Scientist: The target is the phosphocarrier protein HPr from Planctomycetaceae: MTESSRAERTVTVTMPHGLHMVPCSEIAKYVRDFSGEVRIRRDDVSADAHSVFDLLQLQAEQGSLLVLEASGEGAESIVDGLARLFEAEFHVER

The starting nanobody, numbered sequentially like the target, is: QVQLVESGGGLVQAGGSLRLSCAASGSLNEIPLSGWYRQAPGKQRELVAAISSDGETYYADSVKGRFTISRDNAKNTVYLQMNSLKPGDTAVYYCNLLTEDPEGLETYWGQGTQVTVSS

Computed backbone of the complex, before any changes:
């Protein structure tokens, strides 16, 4: 395995209701077909981005800093895409 | 189309219990995640508890040990058993369901049920 297959990006939760069920579901949907590993970490708690339940357990409120971590082919692209979703607050109103 | 019917709210004295129910009907697909949120006047809506289709649970720290979420897949119903209620639990409680099919994810919200805990 090579280090070139990894990507990392820090984002801030800006959604007023934090990382609740809707944003978590959009994350899982976005990474569903990515064959590599995608994790999202808050402090020392790490979540598998393919799992809505894991993401909910981060308890990330508005203002939280999260680290997006991916490995595998396309890791940079998946991390960039996730970061754009966070910046757009997942285009959800609920 | 999915319709949610919430019930079980009301007025209760501190230390008391209530059980909330949220029954889903309509054109239902898989429901990988169900949950309860609450919103007190002047505050942001917060996730109180969630349960996955596999039975894994999540609880906010403020309710751990007092609230229990459960689901009955045969009835497409989610329950929130609330024990040892405190005045700070006073809020409108909302049921939220996540449904999944090949075309995407959809979320549905109940209309909300008032829970009032008197001192």
């Amino acid at each position: 395995m090579t280090e070139s297959s990894r990507a990392e990006r820090t984002v801030t939760v800006t959604m007023p209701h934090g990382l609740h069920m809707v944003p978590c579901s959009e994350i899982a949907k976005y990474v569903r077909d990515f064959s590599g590993e995608v994790r999202i970490r808050r402090d020392d708690v790490s979540a598998d981005a393919h799992s809505v339940f894991d993401l909910l357990q981060l308890q990330a409120e508005q203002g939280s800093l999260l680290v997006l971590e991916a490995s595998g082919e396309g890791a940079e692209s998946i991390v960039d895409g996730l970061a754009r979703l966070f910046e757009a607050e997942f285009h959800v109103e609920r | 189309q999915v319709q949610l019917v919430e019930s079980g709210g009301g007025l209760v004295q501190a230390g008391g219990s209530l059980r909330l129910s949220c029954a889903a009907s309509g054109s239902l697909n898989e429901i990988p995640l169900s949950g309860w949120y609450r919103q007190a006047p002047g505050k942001q809506r917060e996730l109180v508890a969630a349960i996955s289709s596999d039975g894994e649970t999540y609880y906010a720290d403020s309710v751990k040990g007092r609230f229990t979420i459960s689901r009955d897949n045969a009835k497409n119903t989610v329950y929130l058993q609330m024990n040892s209620l405190k005045p700070g639990d006073t809020a409108v409680y909302y049921c939220n369901l996540l449904t999944e099919d090949p075309e995407g994810l959809e979320t549905y919200w109940g209309q909300g049920t008032q829970v009032t805990v008197s001192s």

Colleague: All structures and binding effects here are computed, and only experiments could confirm them.

Scientist: What does p.Thr57Val do in the binder's CDR2?

Colleague: It is predicted to be harmless, and the parent sequence stays. Threonine and valine both just graze target Phe53, so the hydroxyl seems to matter little.

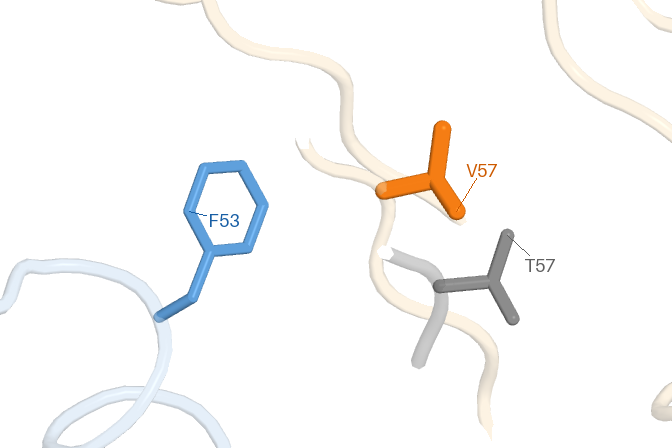
The p.Thr57Val substitution near Phe53, with the old side chain gray, the new one orange and target residues blue. Each close-up shows one of several predicted models, with close polar atoms joined by dashes; the text goes by what most predictions agree on, which may be fewer bonds.

Scientist: And p.Glu56Asp next door?

Colleague: This design ties with the parent sequence in silico and is not kept. The shorter acid still rests against target Phe53.

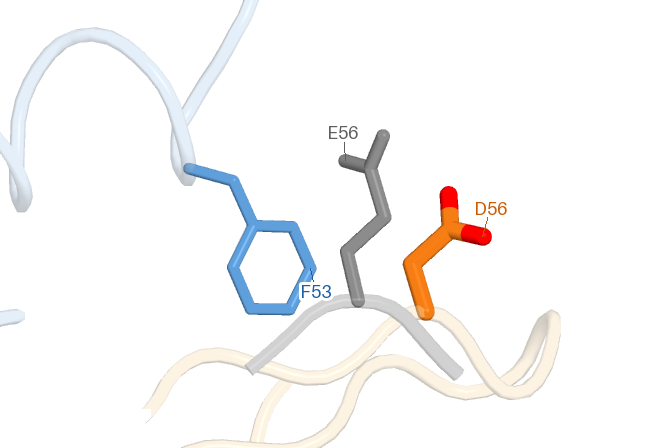
The p.Glu56Asp substitution beside target Phe53.

Scientist: What about p.Leu33Ile in CDR1 together with p.Ser52Lys in CDR2?

Colleague: The pair outperforms in silico and becomes the parent sequence. Leu33 meets target Met21 and Leu56, whereas Ile33 meets target Met21, Val52 and Phe53. Binder Lys52 lies against Phe53, which serine only brushed. Both may cover hydrophobic surface better, but neither can take the credit alone.

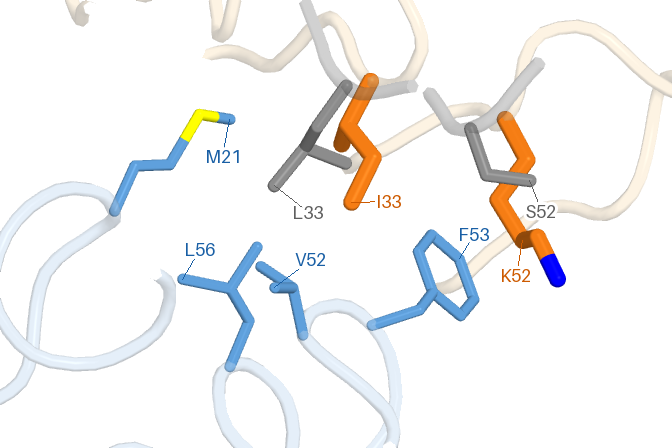
The p.Leu33Ile and p.Ser52Lys substitutions with target Met21, Val52, Phe53 and Leu56.

Scientist: What if the charge is reversed with p.Lys52Glu?

Colleague: That is predicted to be harmful, so lysine stays. Glutamate still reaches target Phe53, so contact alone does not explain it. An electron-rich aromatic ring may prefer lysine's positive charge and longer hydrocarbon stem.

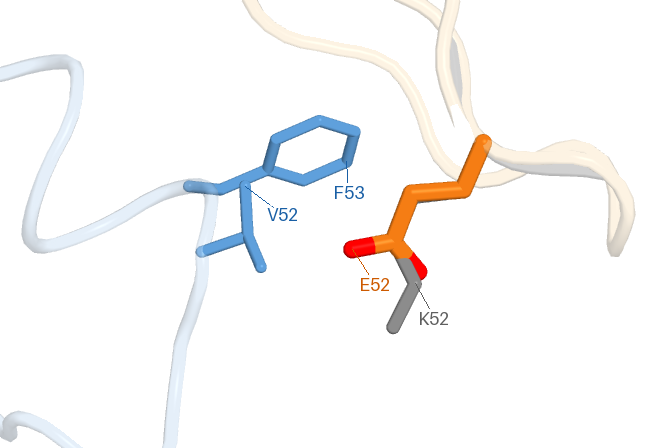
The p.Lys52Glu substitution near target Val52 and Phe53, with the old binder laid onto the new pose.

Scientist: How does p.Ser34Leu fare in CDR1?

Colleague: It underperforms in silico and is dropped. Serine lightly touches target Met21, but with leucine the complex cannot be placed reliably. There may be too little room for it.

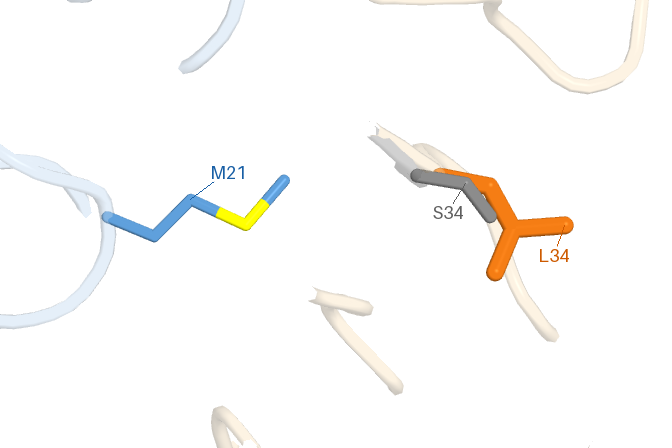
The p.Ser34Leu substitution near target Met21.

Scientist: And p.Ala50Tyr in CDR2?

Colleague: It is predicted to be very harmful, so alanine remains. Ala50 sits against target Phe53, and the tyrosine design has no trustworthy binding arrangement. A large ring plausibly takes space that Phe53 needs.

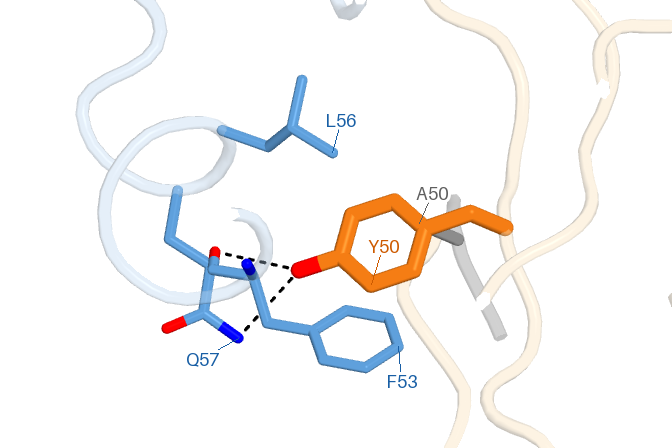
The p.Ala50Tyr substitution with target Phe53, Leu56 and Gln57.

Scientist: What happens with p.Thr107Ala in CDR3?

Colleague: The design underperforms in silico and is set aside. Threonine contacts target Val22, and trimming it leaves the docking uncertain. Lost contact could be responsible, though that is tentative.

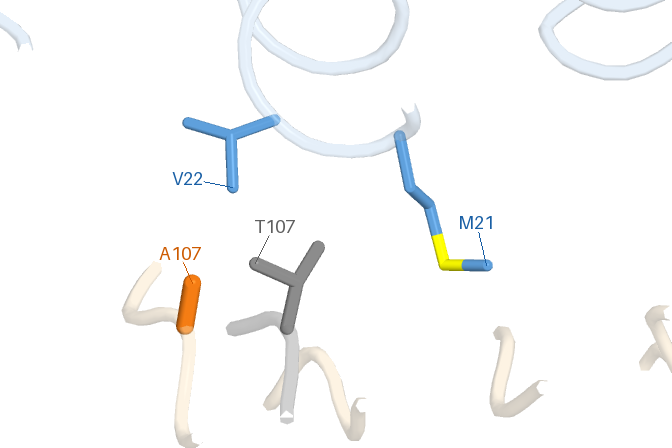
The p.Thr107Ala substitution with target Met21 and Val22.

Scientist: What about p.Asn96Thr, also in CDR3?

Colleague: This is predicted to be helpful and joins the parent sequence. Threonine touches target Met21 more lightly than asparagine does, while the backbone of binder Leu105 gains a hydrogen bond to target Lys29. The benefit may be indirect, with the smaller, branched residue letting the loop settle differently.

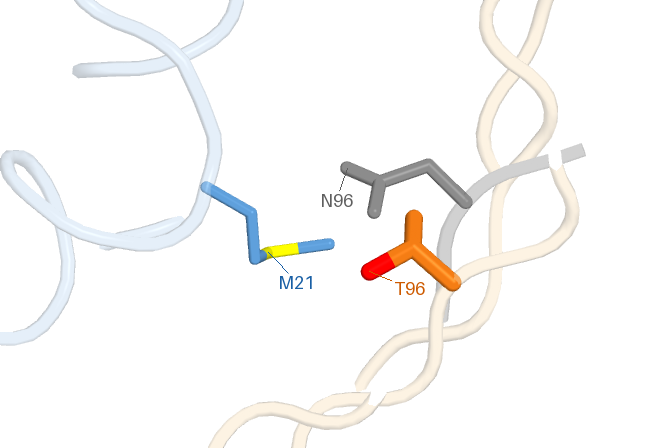
The p.Asn96Thr substitution beside target Met21.

Scientist: And p.Leu98Ile in the same loop?

Colleague: It underperforms badly in silico, so leucine stays. Leu98 nestles against target Val52, while its isomer yields no dependable model of the complex. Branching closer to the backbone may spoil the fit despite the similar hydrophobicity.

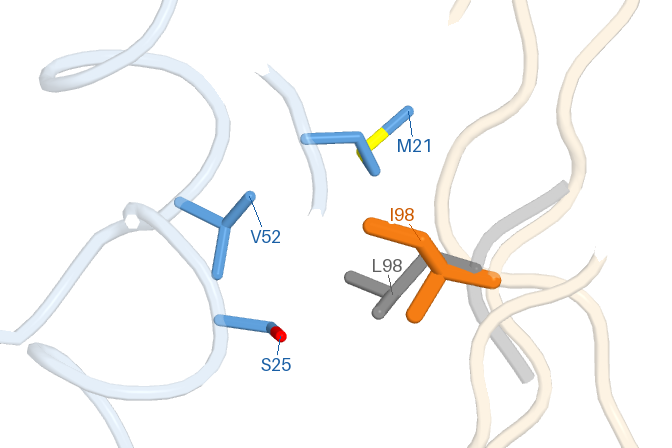
The p.Leu98Ile variant laid onto the earlier design's pose, with target Met21, Ser25 and Val52.

Scientist: Back in CDR2, what does p.Glu56Ser do?

Colleague: It is predicted to be harmless and is not adopted. Serine only skims target Phe53, so glutamate's fuller contact, and its charge, appear dispensable.

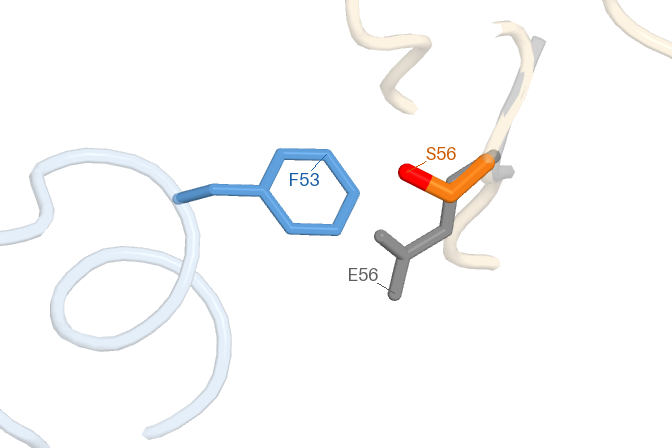
The p.Glu56Ser substitution near target Phe53.

Scientist: How about p.Tyr58Leu, further along CDR2?

Colleague: It outperforms in silico and is carried forward. Tyrosine contacts target Phe53, Gln57 and Gln59, hydrogen bonding to the last. Leucine gives up Gln59, keeps the others and adds target Leu56. That target leucine also gains contact with binder Ile33 and loses it with binder Leu47. A closer hydrophobic fit seems to outweigh the hydrogen bond.

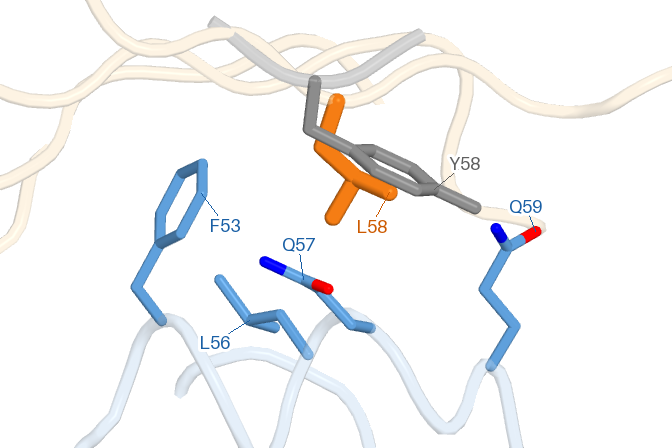
The p.Tyr58Leu substitution with target Phe53, Leu56, Gln57 and Gln59.

Scientist: What does p.Asp101Thr change in CDR3?

Colleague: Its predicted effect is neutral, leaving the parent sequence as it is. Neither residue makes lasting contact with the target, which probably explains the indifference.

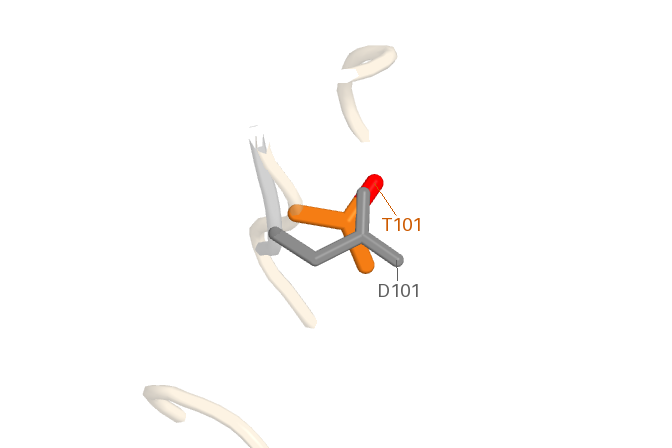
The p.Asp101Thr substitution, with no target residue close enough to draw.

Scientist: And p.Glu56Ser, now that the binder has Leu58?

Colleague: Again it is predicted to be harmless, and glutamate stays. This time serine also rests against target Phe53, yet brings no advantage.

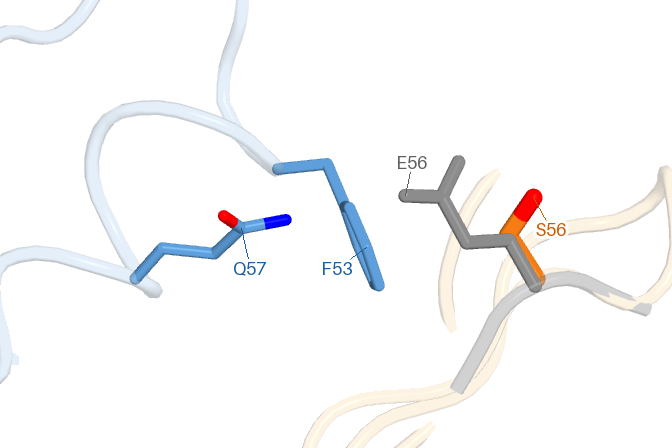
The p.Glu56Ser substitution with target Phe53 and Gln57.

Scientist: What about p.Thr107Ala in the current parent sequence?

Colleague: Here it is predicted to be harmless, though it is not kept. Alanine, like threonine, reaches target Met21 and Val22. Binder Gln44 gains contact with target Gln62, while binder Tyr37 loses its hydrogen bond to the Met21 backbone. The substitutions adopted since may make this position more forgiving.

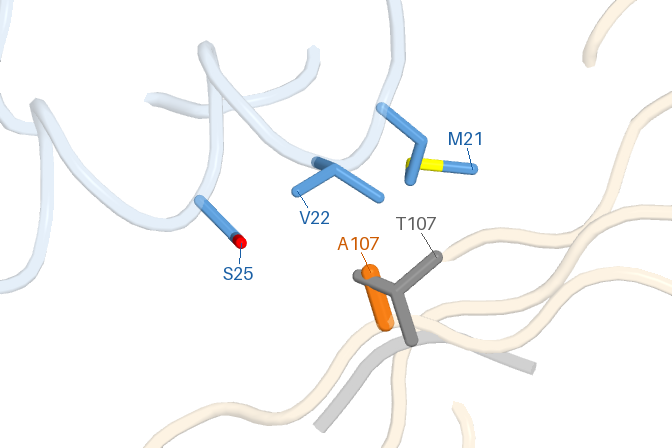
The p.Thr107Ala substitution with target Met21, Val22 and Ser25.

Scientist: How do p.Ala50Ser and p.Leu58Met fare together in CDR2?

Colleague: They underperform in silico, and both are dropped. Ser50 grazes target Phe53 and Leu56 as alanine does, and Met58 keeps leucine's partners, target Phe53, Leu56 and Gln57. The contacts do not explain the loss. A hydroxyl near hydrophobic surface or methionine's flexibility could each be costly.

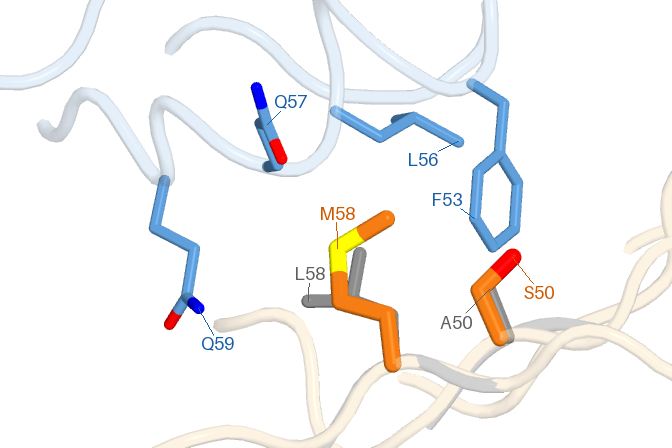
The p.Ala50Ser and p.Leu58Met substitutions with target Phe53, Leu56, Gln57 and Gln59.

Scientist: And p.Thr107Val in CDR3?

Colleague: Valine is predicted to be helpful and enters the parent sequence. The partners remain target Met21 and Val22. Replacing the hydroxyl with a methyl keeps the shape and probably suits these nonpolar neighbors better.

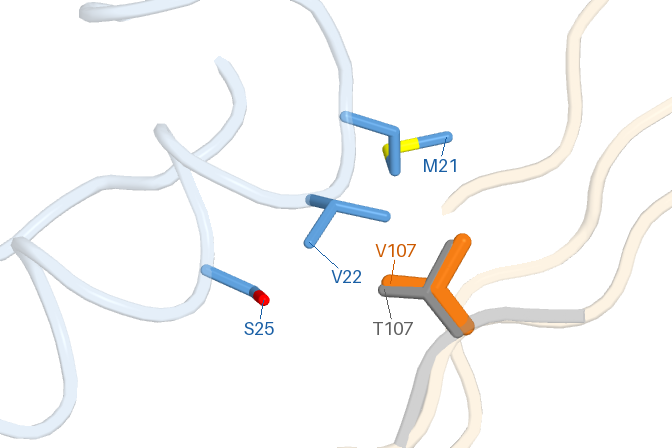
The p.Thr107Val substitution with target Met21, Val22 and Ser25.

Scientist: What about p.Leu98Ala with p.Leu105Ile, both in CDR3?

Colleague: The combination is predicted to be harmful and is discarded. Ala98 loses target Val52 and only brushes Met21. Ile105 keeps target Ser25 and the backbone hydrogen bond to Lys29, but no longer nestles against that lysine. Binder Trp109 gains target Val22, while binder Ile33 and Leu47 lose target Leu56 and Gln59, respectively. Thinner packing is a likely cause, though the substitutions cannot be judged separately.

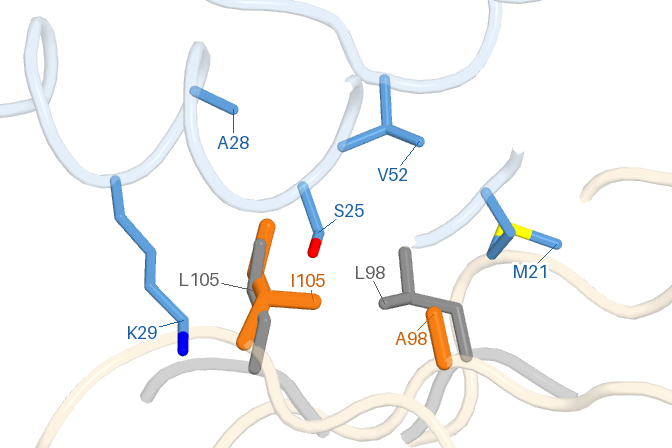
The p.Leu98Ala and p.Leu105Ile substitutions with target Met21, Ser25, Ala28, Lys29 and Val52.

Scientist: What does p.Val107Arg do?

Colleague: It underperforms by a wide margin in silico, so valine stays. Arginine keeps target Val22 and forms a salt bridge with target Glu26, but loses Met21. Binder Ala50 gains contact with target Phe53, yet binder Ile33 loses target Leu56, binder Leu47 loses target Gln59, and the Leu105 hydrogen bond to target Lys29 disappears. The long, charged side chain seems to disturb more than its salt bridge repays.

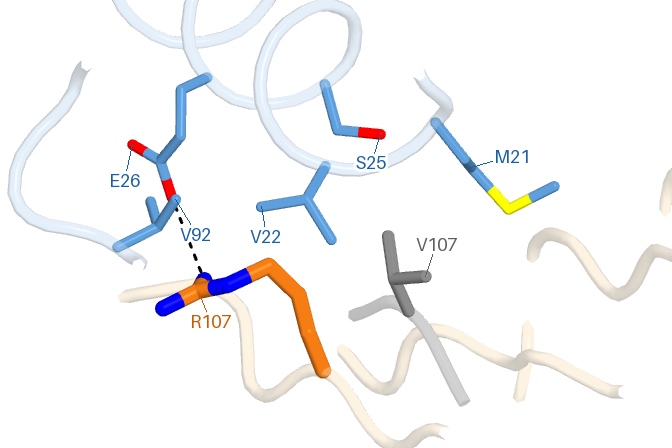
The p.Val107Arg substitution with target Met21, Val22, Ser25, Glu26 and Val92.

Scientist: And p.Glu103Asp in CDR3?

Colleague: It is predicted to be harmless and is not taken up. Neither acid engages the target consistently, so side-chain length probably matters little here.

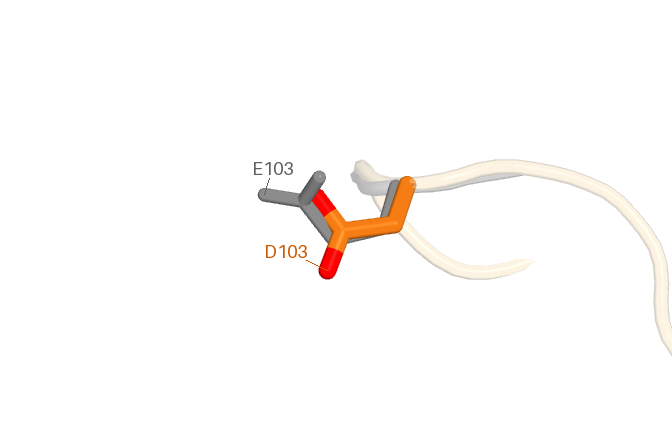
The p.Glu103Asp substitution, with no target residue near enough to show.

Scientist: Which design is best overall?

Colleague: The one combining p.Leu33Ile, p.Ser52Lys, p.Tyr58Leu, p.Asn96Thr and p.Thr107Val far outperforms the start in silico, with a confidently modelled interface. Its sequence is: QVQLVESGGGLVQAGGSLRLSCAASGSLNEIPISGWYRQAPGKQRELVAAIKSDGETLYADSVKGRFTISRDNAKNTVYLQMNSLKPGDTAVYYCTLLTEDPEGLEVYWGQGTQVTVSS

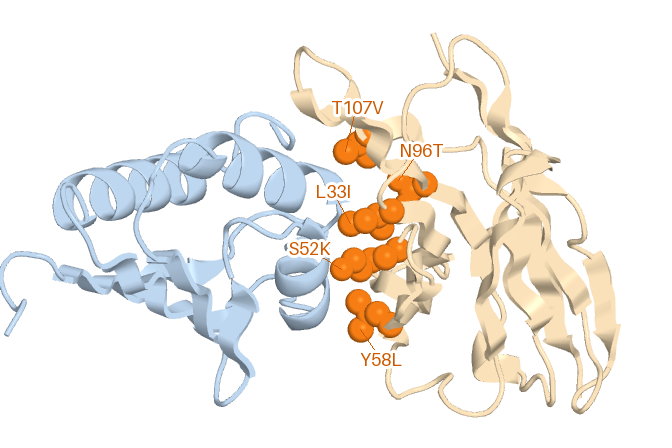
The whole final complex, with the target pale blue, the binder pale orange and side chains that differ from the start as orange spheres.

Scientist: So what does this target want from a binder?

Colleague: The predictions favor closely fitted aliphatic side chains over its helical residues Met21, Val22, Val52, Phe53 and Leu56. On the binder, that means leucine at 58 and 98 and valine at 107, with Ile33 spanning the patch, though its own benefit is never isolated. Threonine is preferred to asparagine at binder position 96, and lysine to glutamate at 52.

Around this core, binder Leu105 meets target Ser25 and hydrogen bonds through its backbone to Lys29. In the framework, Tyr37 hydrogen bonds to the target's Met21 backbone and joins Trp109 against target His20, while Gln44, Arg45 and Leu47 meet target Gln62, His17 and Gln59, respectively.

Binder positions 56, 57, 101 and 103 tolerate the substitutions tried. The predictions argue against bulk at 34 or 50, isoleucine at 98 and arginine at 107, and they favor hydrophobic fit over a polar bond that compromises it.